Client: A lone methionine sits on a helix at the site in question, on a HicB family protein from Mycobacteriaceae. The binder is an antibody Fv.

The target sequence is: MSADYRYEAQWSDEDGEFVGLTTEFPSLSFLAPTPDEALAGTKSLVADVLRDMARTGEAPPVPTAGG

The starting Fv is: VH: QVQLVQSGAEVKKPGSSVKVSCKASGYTFAAYILSWVRQAPGQGLEWIGGILPQKGKTNYNAKFQGRVTITVDKSTTTAYMELSSLRSEDTAVYFCARDAAGPYEGALLVWGQGTTVTVSS VL: DIQMTQSPSSLSASVGDRVTITCKASQSINNYLAWYQQKPGKAPKFLIYAASKLKSGVPDRFSGSGSGTDFTLTISSLQPEDFATYFCQQYDSLPLTFGQGTKLEIK

Predicted structure:
């Protein structure tokens, strides 16, 4: 699982929902009505991407100490 | 495994349009930018544009702005590139390519086999 | 747009030679540089990202170095399958731009 990365949820005025984000994957986001759902969705999406990277031999980003 | 499979070769007349497809498999299609790159005979590589399927957001090389449209169909994990007002200079092999993830976005990690488009009268 | 200039444009070499190809960016691109190998009639094959990181499965005779504006691809002992055209590509900013290529030919 992708528990080592830093996840944040922020309110998005443009989208009218919370957006889940992670610094290590700047193009990934997940919109949800609550912060907890946004975080969970983002973690799930990162897990899918990490599985993809293992198949292609891509090195996953190194988690940062601040996130 | 990650694959990008493109539609077959096209022969077109000047002034017409061409639409090339790129069927993606083996990865989370919505999460990665997909780019289009072309190569004229004996020439280098030229980036046309890209799309992030999750949001449908496109970026085009200004050289092609107004003549190119890049789209996706998420249900079939297929990307399309349509180039209009074709001229002989548009004769090239057209590639789709998937960007790398995370901090390496913009590096083109996986490539389709290419689609030859020939524009001749 | 960031212009990428490769040298040499072509190079003749023998199996076993050490070869070096250079790539210069018109402005700093930090380490946002990739290298590709292309054989005639085939799609480019991704080799190196972040200037120096090899994609999994790429032979370790390939190496990349540099940052800022000046970058190098080195093949330490040339093999028959390495005769191809090599491209650098910056991904610091859009539009993505490529060097004009270096054709590596058998002597």
């Amino acid at each position: 699982m992708s528990a080592d990365y830093r996840y944040e949820a922020q309110w998005s005025d443009e989208d009218g929902e919370f957006v889940g984000l992670t610094t290590e994957f700047p193009s990934l986001s997940f919109l949800a009505p609550t912060p907890d759902e946004a975080l969970a969705g983002t973690k799930s999406l990162v897990a899918d991407v990490l599985r993809d990277m293992a198949r292609t031999g891509e090195a996953p980003p190194v988690p940062t100490a601040g996130g | 495994q990650v694959q990008l499979v493109q539609s077959g070769a096209e022969v077109k007349k000047p002034g017409s349009s061409v639409k090339v497809s790129c069927k993606a498999s083996g990865y989370t299609f919505a999460a990665y930018i997909l780019s289009w790159v072309r190569q004229a005979p004996g020439q280098g590589l030229e980036w046309i544009g890209g799309i992030l399927p999750q949001k449908g957001k496109t970026n085009y090389n200004a050289k092609f702005q107004g003549r190119v449209t890049i789209t996706v169909d998420k249900s079939t994990t297929t990307a399309y590139m349509e180039l209009s007002s074709l001229r002989s200079e548009d004769t090239a092999v057209y590639f789709c390519a998937r960007d790398a993830a995370g901090p390496y976005e913009g590096a083109l990690l996986v490539w389709g086999q290419g689609t030859t488009v020939t524009v001749s009268s | 747009d960031i212009q990428m200039t490769q040298s040499p444009s072509s190079l003749s070499a023998s199996v076993g030679d050490r070869v070096t190809i250079t790539c210069k960016a018109s402005q700093s691109i930090n380490n946002y540089l990739a290298w590709y190998q292309q054989k005639p009639g085939k799609a480019p094959k991704f080799l190196i990202y972040a200037a120096s990181k090899l994609k999994s499965g790429v032979p370790d005779r390939f190496s990349g170095s540099g940052s800022g504006t000046d970058f190098t691809l080195t093949i330490s002992s040339l093999q028959p399958e390495d005769f191809a055209t090599y491209f650098c590509q910056q991904y610091d900013s859009l539009p993505l731009t490529f060097g004009q290529g270096t054709k590596l030919e058998i002597k």

Consultant: Every structure and outcome here is a prediction, with no experiment behind it. HC and LC mark the antibody's heavy and light chains, numbered sequentially, and unprefixed residues are the target's.

Client: What does A to M at HC position 101, in CDR-H3, do?

Consultant: The starting Fv has no reliable pose, so its contacts are unknown. This design ranks about level with it. The methionine lies against F25, L28, V49 and M53, a plausible hydrophobic match that brings no advantage.

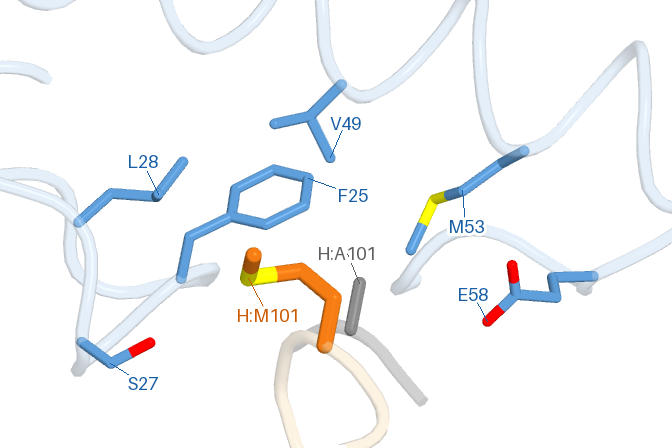
A to M at HC position 101, with the old side chain gray, the new one orange, and target F25, S27, L28, V49, M53 and E58 blue. These views use one predicted model apiece and draw its polar contacts as dashes; a bond that most other predictions lack is treated as absent in the text.

Client: And N to S at LC position 30, in CDR-L1?

Consultant: The ranking hardly moves. The serine finds no consistent partner on the target, which may be why.

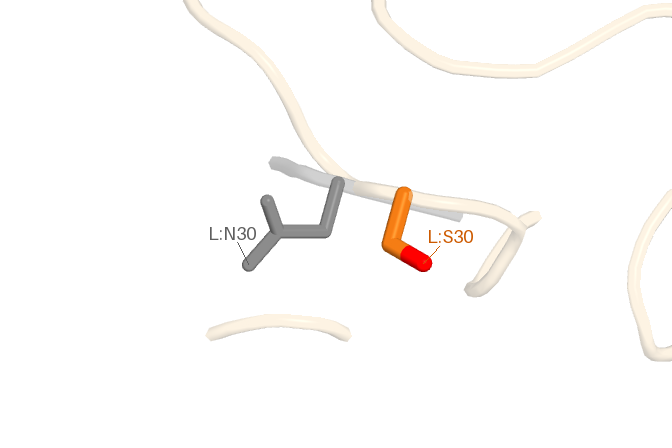
N to S at LC position 30, with no target residue near enough to draw.

Client: How about I to N at HC position 33, in CDR-H1?

Consultant: It ranks about the same, although the asparagine hydrogen-bonds to S27.

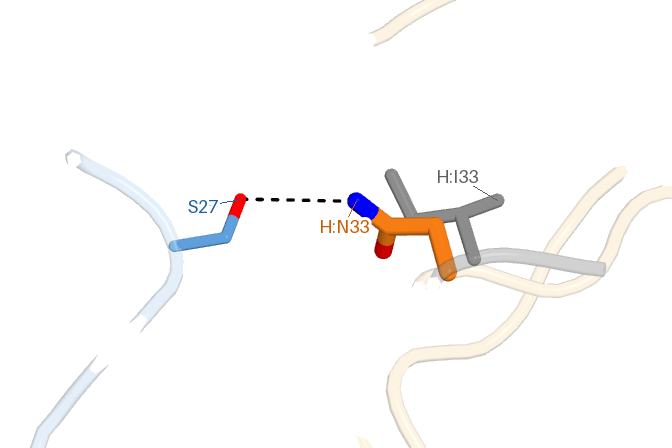
I to N at HC position 33, with target S27.

Client: Next door, Y to E at HC position 32?

Consultant: That design ranks lower and still lacks a dependable pose. Trading an aromatic ring for a carboxylate may suit this acidic site poorly.

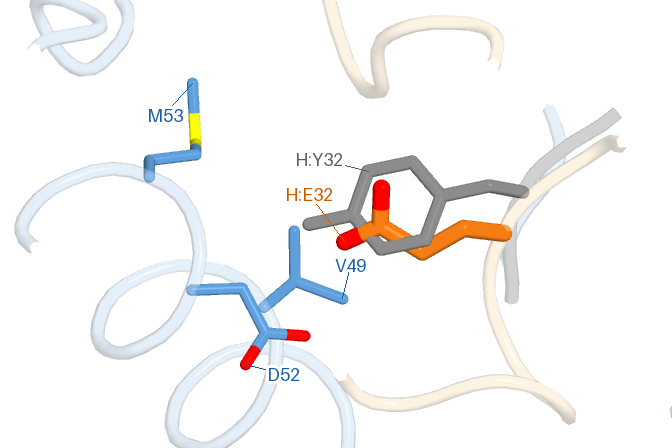
Y to E at HC position 32, with target V49, D52 and M53.

Client: What about R to H at HC position 98, in CDR-H3?

Consultant: It is expected to be a weaker binder. Its placement stays uncertain, but histidine is shorter and mostly neutral, so it is probably a poorer partner for the target's acids.

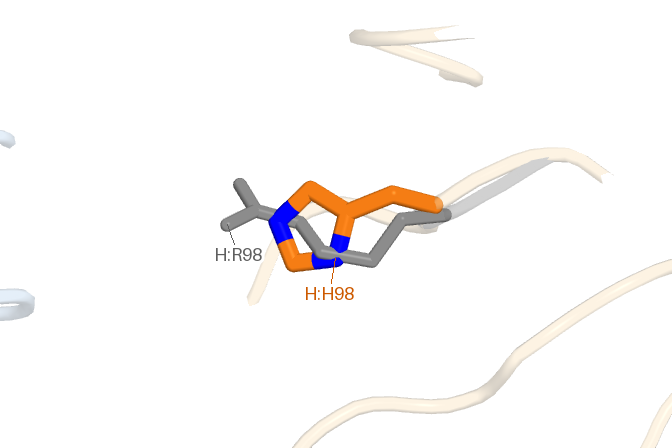
R to H at HC position 98, with the old binder laid onto the new pose and no target residue near enough to draw.

Client: And L to V at HC position 109, in the same loop?

Consultant: This ranks higher and becomes the parent sequence, the one further mutations build on. The valine rests against E58. A shorter side chain may let the loop settle, though without a trustworthy pose for the leucine that is conjecture.

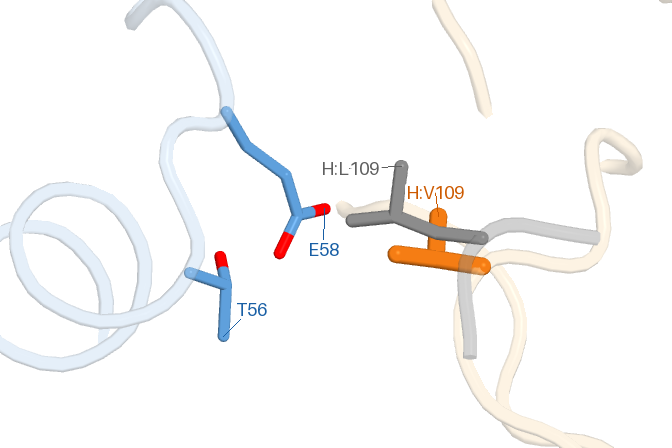
L to V at HC position 109, with target T56 and E58.

Client: What does Y to F at HC position 104 do?

Consultant: This CDR-H3 tyrosine only grazes A59. The design is on a par with the parent sequence. Phenylalanine grazes A59 too, suggesting that the hydroxyl contributes little.

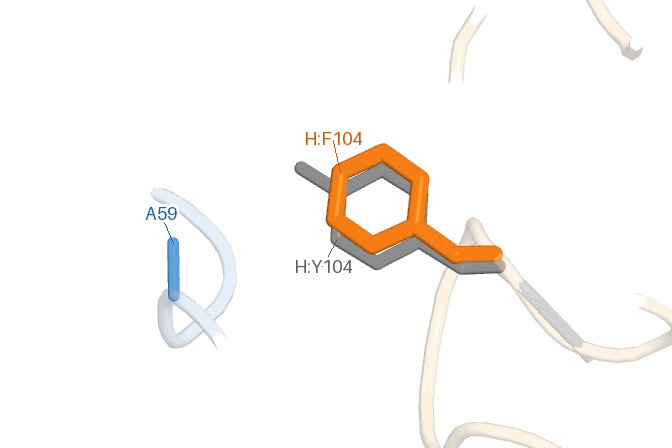
Y to F at HC position 104, with target A59.

Client: And R to Y at HC position 98?

Consultant: In the current parent sequence, the arginine forms a salt bridge with E58. With tyrosine the design ranks far lower. No convincing pose remains, probably because a neutral ring cannot replace the charge pair.

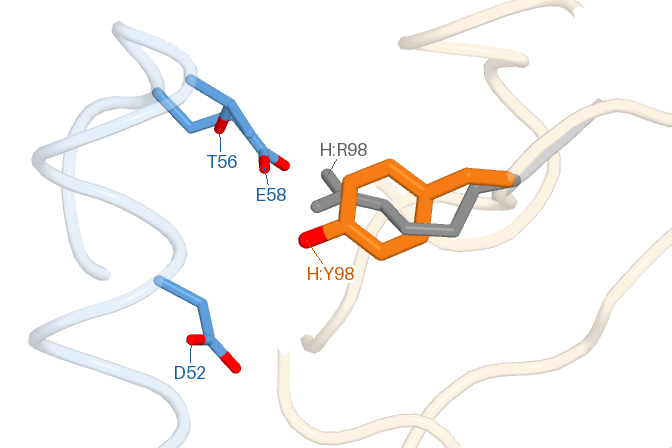
R to Y at HC position 98, with target D52, T56 and E58.

Client: How does T to E at HC position 28, in CDR-H1, fare?

Consultant: The threonine sits against D48 and hydrogen-bonds to D52 through both backbone and side chain. A weaker binder is expected. The pose becomes uncertain, plausibly because both aspartates repel the glutamate.

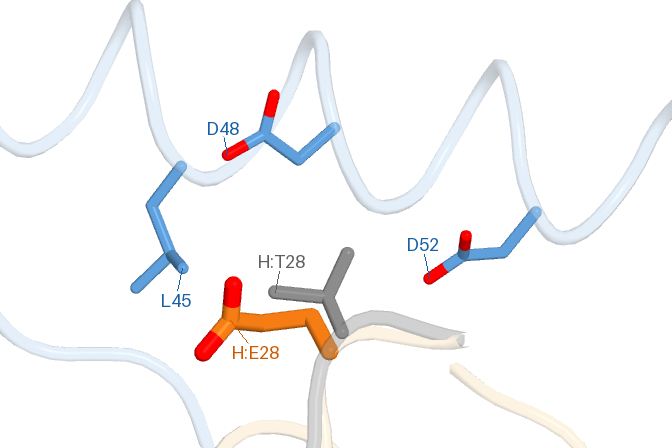
T to E at HC position 28, with target L45, D48 and D52.

Client: What about K to H at LC position 55, in CDR-L2?

Consultant: The lysine just brushes T56. This design ranks far higher and takes over as the parent sequence. Histidine makes only glancing contact with T56 and E58, which does not explain so large a gain.

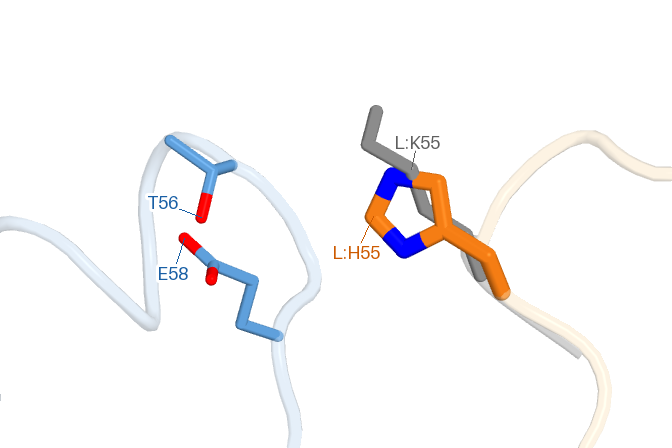
K to H at LC position 55, with target T56 and E58.

Client: And Y to W at HC position 32?

Consultant: The tyrosine lies against V49 and D52 and hydrogen-bonds to D52. The design is expected to be a stronger binder, so the mutation joins the parent sequence. Tryptophan keeps those interactions and also reaches M53 and E58. Its larger ring probably covers more surface while still offering a hydrogen-bond donor, and the earlier glutamate has neither feature.

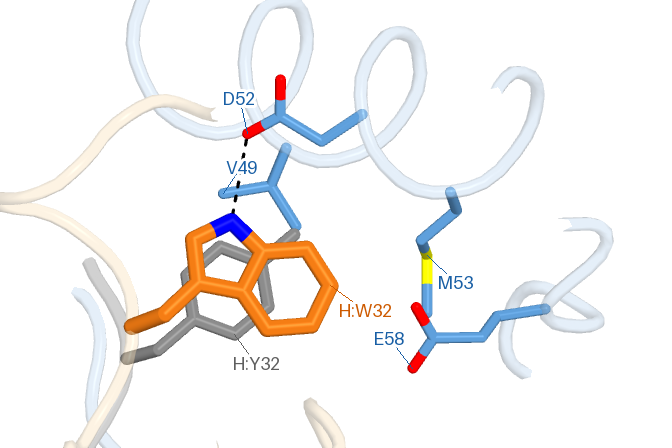
Y to W at HC position 32, with target V49, D52, M53 and E58.

Client: What does I to N at HC position 33 do in this background?

Consultant: The isoleucine skims S27. Once more the ranking is essentially unchanged, and isoleucine stays. Asparagine again hydrogen-bonds to S27, perhaps only repaying the bonds it gives up with water.

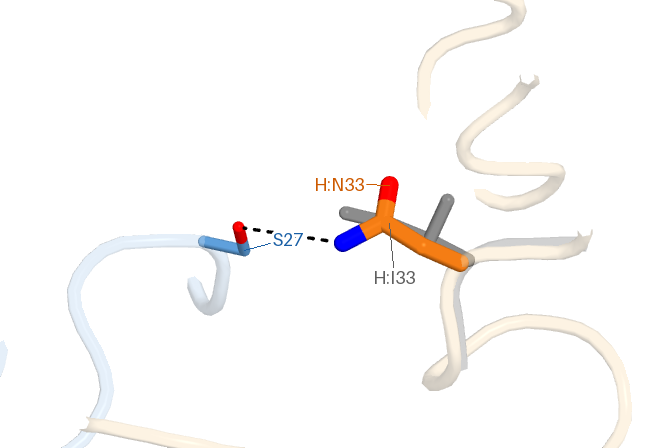
I to N at HC position 33, with target S27.

Client: How about G to P at HC position 102, in CDR-H3?

Consultant: The glycine lightly touches E24, F25 and P26. The design ranks far lower. Proline presses against F25 and P26, but HC A101 trades F25 for M53 and HC P103 loses P61. The rigid ring seems to reshape a loop that relies on glycine's backbone freedom.

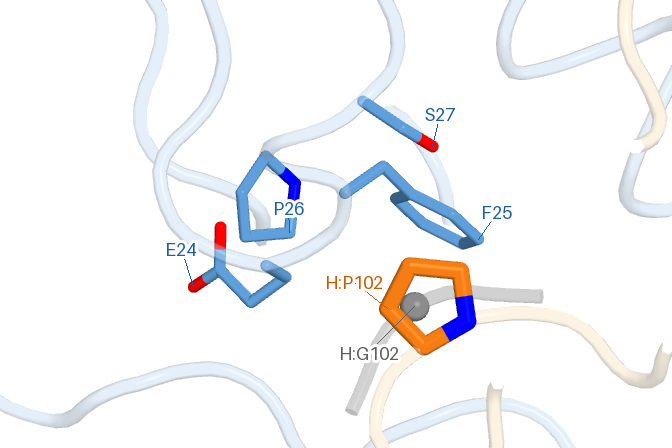
G to P at HC position 102, with target E24, F25, P26 and S27.

Client: And Q to L at HC position 54, in CDR-H2?

Consultant: The glutamine hydrogen-bonds to the backbone of S29. The result is roughly a tie, so the parent sequence stands. Leucine scarcely reaches S29 and L45, while HC K55 gains a hydrogen bond to the backbone of S27, possibly offsetting the lost one.

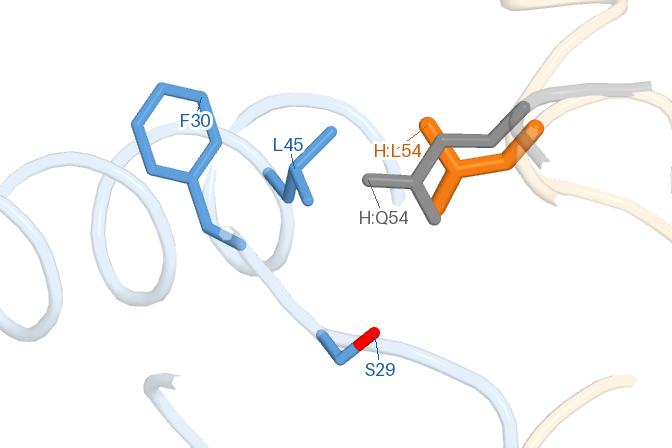
Q to L at HC position 54, with target S29, F30 and L45.

Client: What happens with R to K at HC position 98?

Consultant: The arginine is still paired with E58. The lysine design is expected to be a much weaker binder. Yet the salt bridge survives, and HC A101 gains contact with M53 and a hydrogen bond from its backbone to E58. These contacts do not account for the drop. Since histidine and tyrosine also rank lower, the reach and flat shape of arginine's charged group may matter.

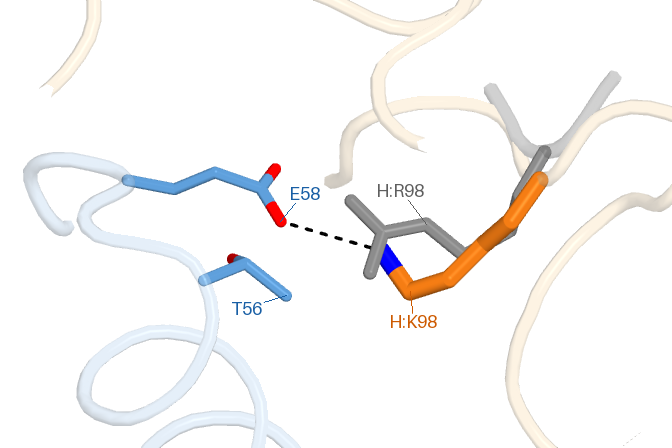
R to K at HC position 98, with target T56 and E58.

Client: And G to E at HC position 26, in CDR-H1?

Consultant: The glycine's backbone hydrogen-bonds to R55. The design ranks alongside the parent sequence and is not carried forward. Glutamate leans on R55 and forms a salt bridge with it, apparently an even exchange.

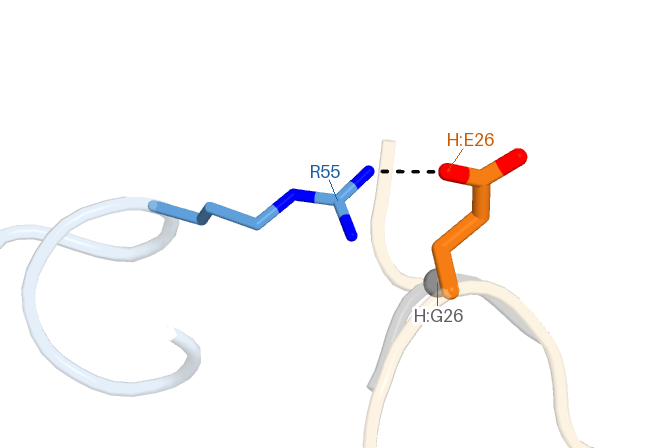
G to E at HC position 26, with target R55.

Client: What about Y to R at HC position 27?

Consultant: This CDR-H1 tyrosine rests on D52. The design ranks far lower. The arginine ends up near R51, a like charge. HC T28 loses its backbone hydrogen bond to D52, and HC W32 loses both its packing and its hydrogen bond there. New contacts join HC T28 to V49, HC Q54 to S29 and HC A101 to M53, but repulsion probably shifts the loop off D52 at greater cost.

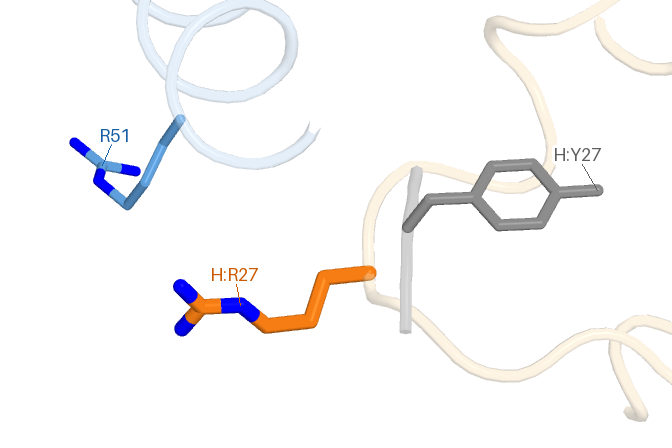
Y to R at HC position 27, with the old binder laid onto the new pose and target R51 drawn.

Client: Which design is best overall?

Consultant: The one combining L to V at HC position 109, K to H at LC position 55 and Y to W at HC position 32. It ranks far higher than the start, and its interface is predicted with confidence.

Its sequence is: VH: QVQLVQSGAEVKKPGSSVKVSCKASGYTFAAWILSWVRQAPGQGLEWIGGILPQKGKTNYNAKFQGRVTITVDKSTTTAYMELSSLRSEDTAVYFCARDAAGPYEGALVVWGQGTTVTVSS VL: DIQMTQSPSSLSASVGDRVTITCKASQSINNYLAWYQQKPGKAPKFLIYAASKLHSGVPDRFSGSGSGTDFTLTISSLQPEDFATYFCQQYDSLPLTFGQGTKLEIK

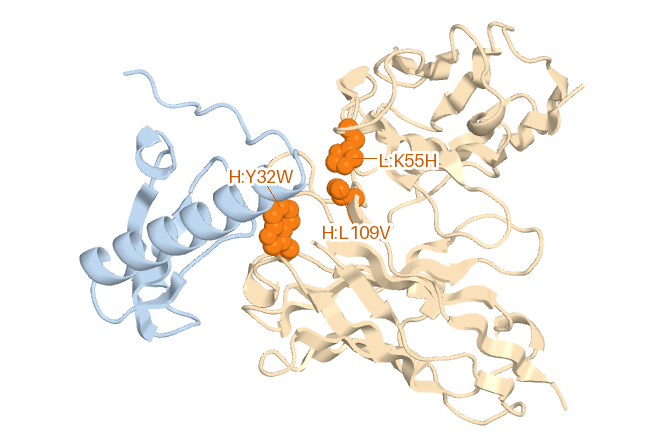
The whole final complex, with the target pale blue, the binder pale orange and the side chains that differ from the start as orange spheres.

Client: So what does this target want from a binder?

Consultant: The predictions favor a CDR-H1 gathered around D52 on the helix, with an aromatic ring at HC 27, a small hydrogen-bonding threonine at HC 28 and a broad tryptophan at HC 32. At E58 they favor arginine specifically at HC 98, along with a compact valine at HC 109. Histidine is preferred to lysine at LC 55, for unclear reasons.

Glycine at HC 102 appears to keep HC A101 on F25 and HC P103 on P61. HC L52 and HC E105 meet S27, HC V2 meets T56 and LC S56 meets G57, though no mutation tests them. The mutations at HC 26, 33, 54, 101 and 104 and at LC 30 make little difference, even when they add a contact.

The predictions argue against glutamate at HC 28 or 32 beside the helix's aspartates, a positive charge at HC 27 near R51, proline at HC 102, and replacing HC R98, even with lysine.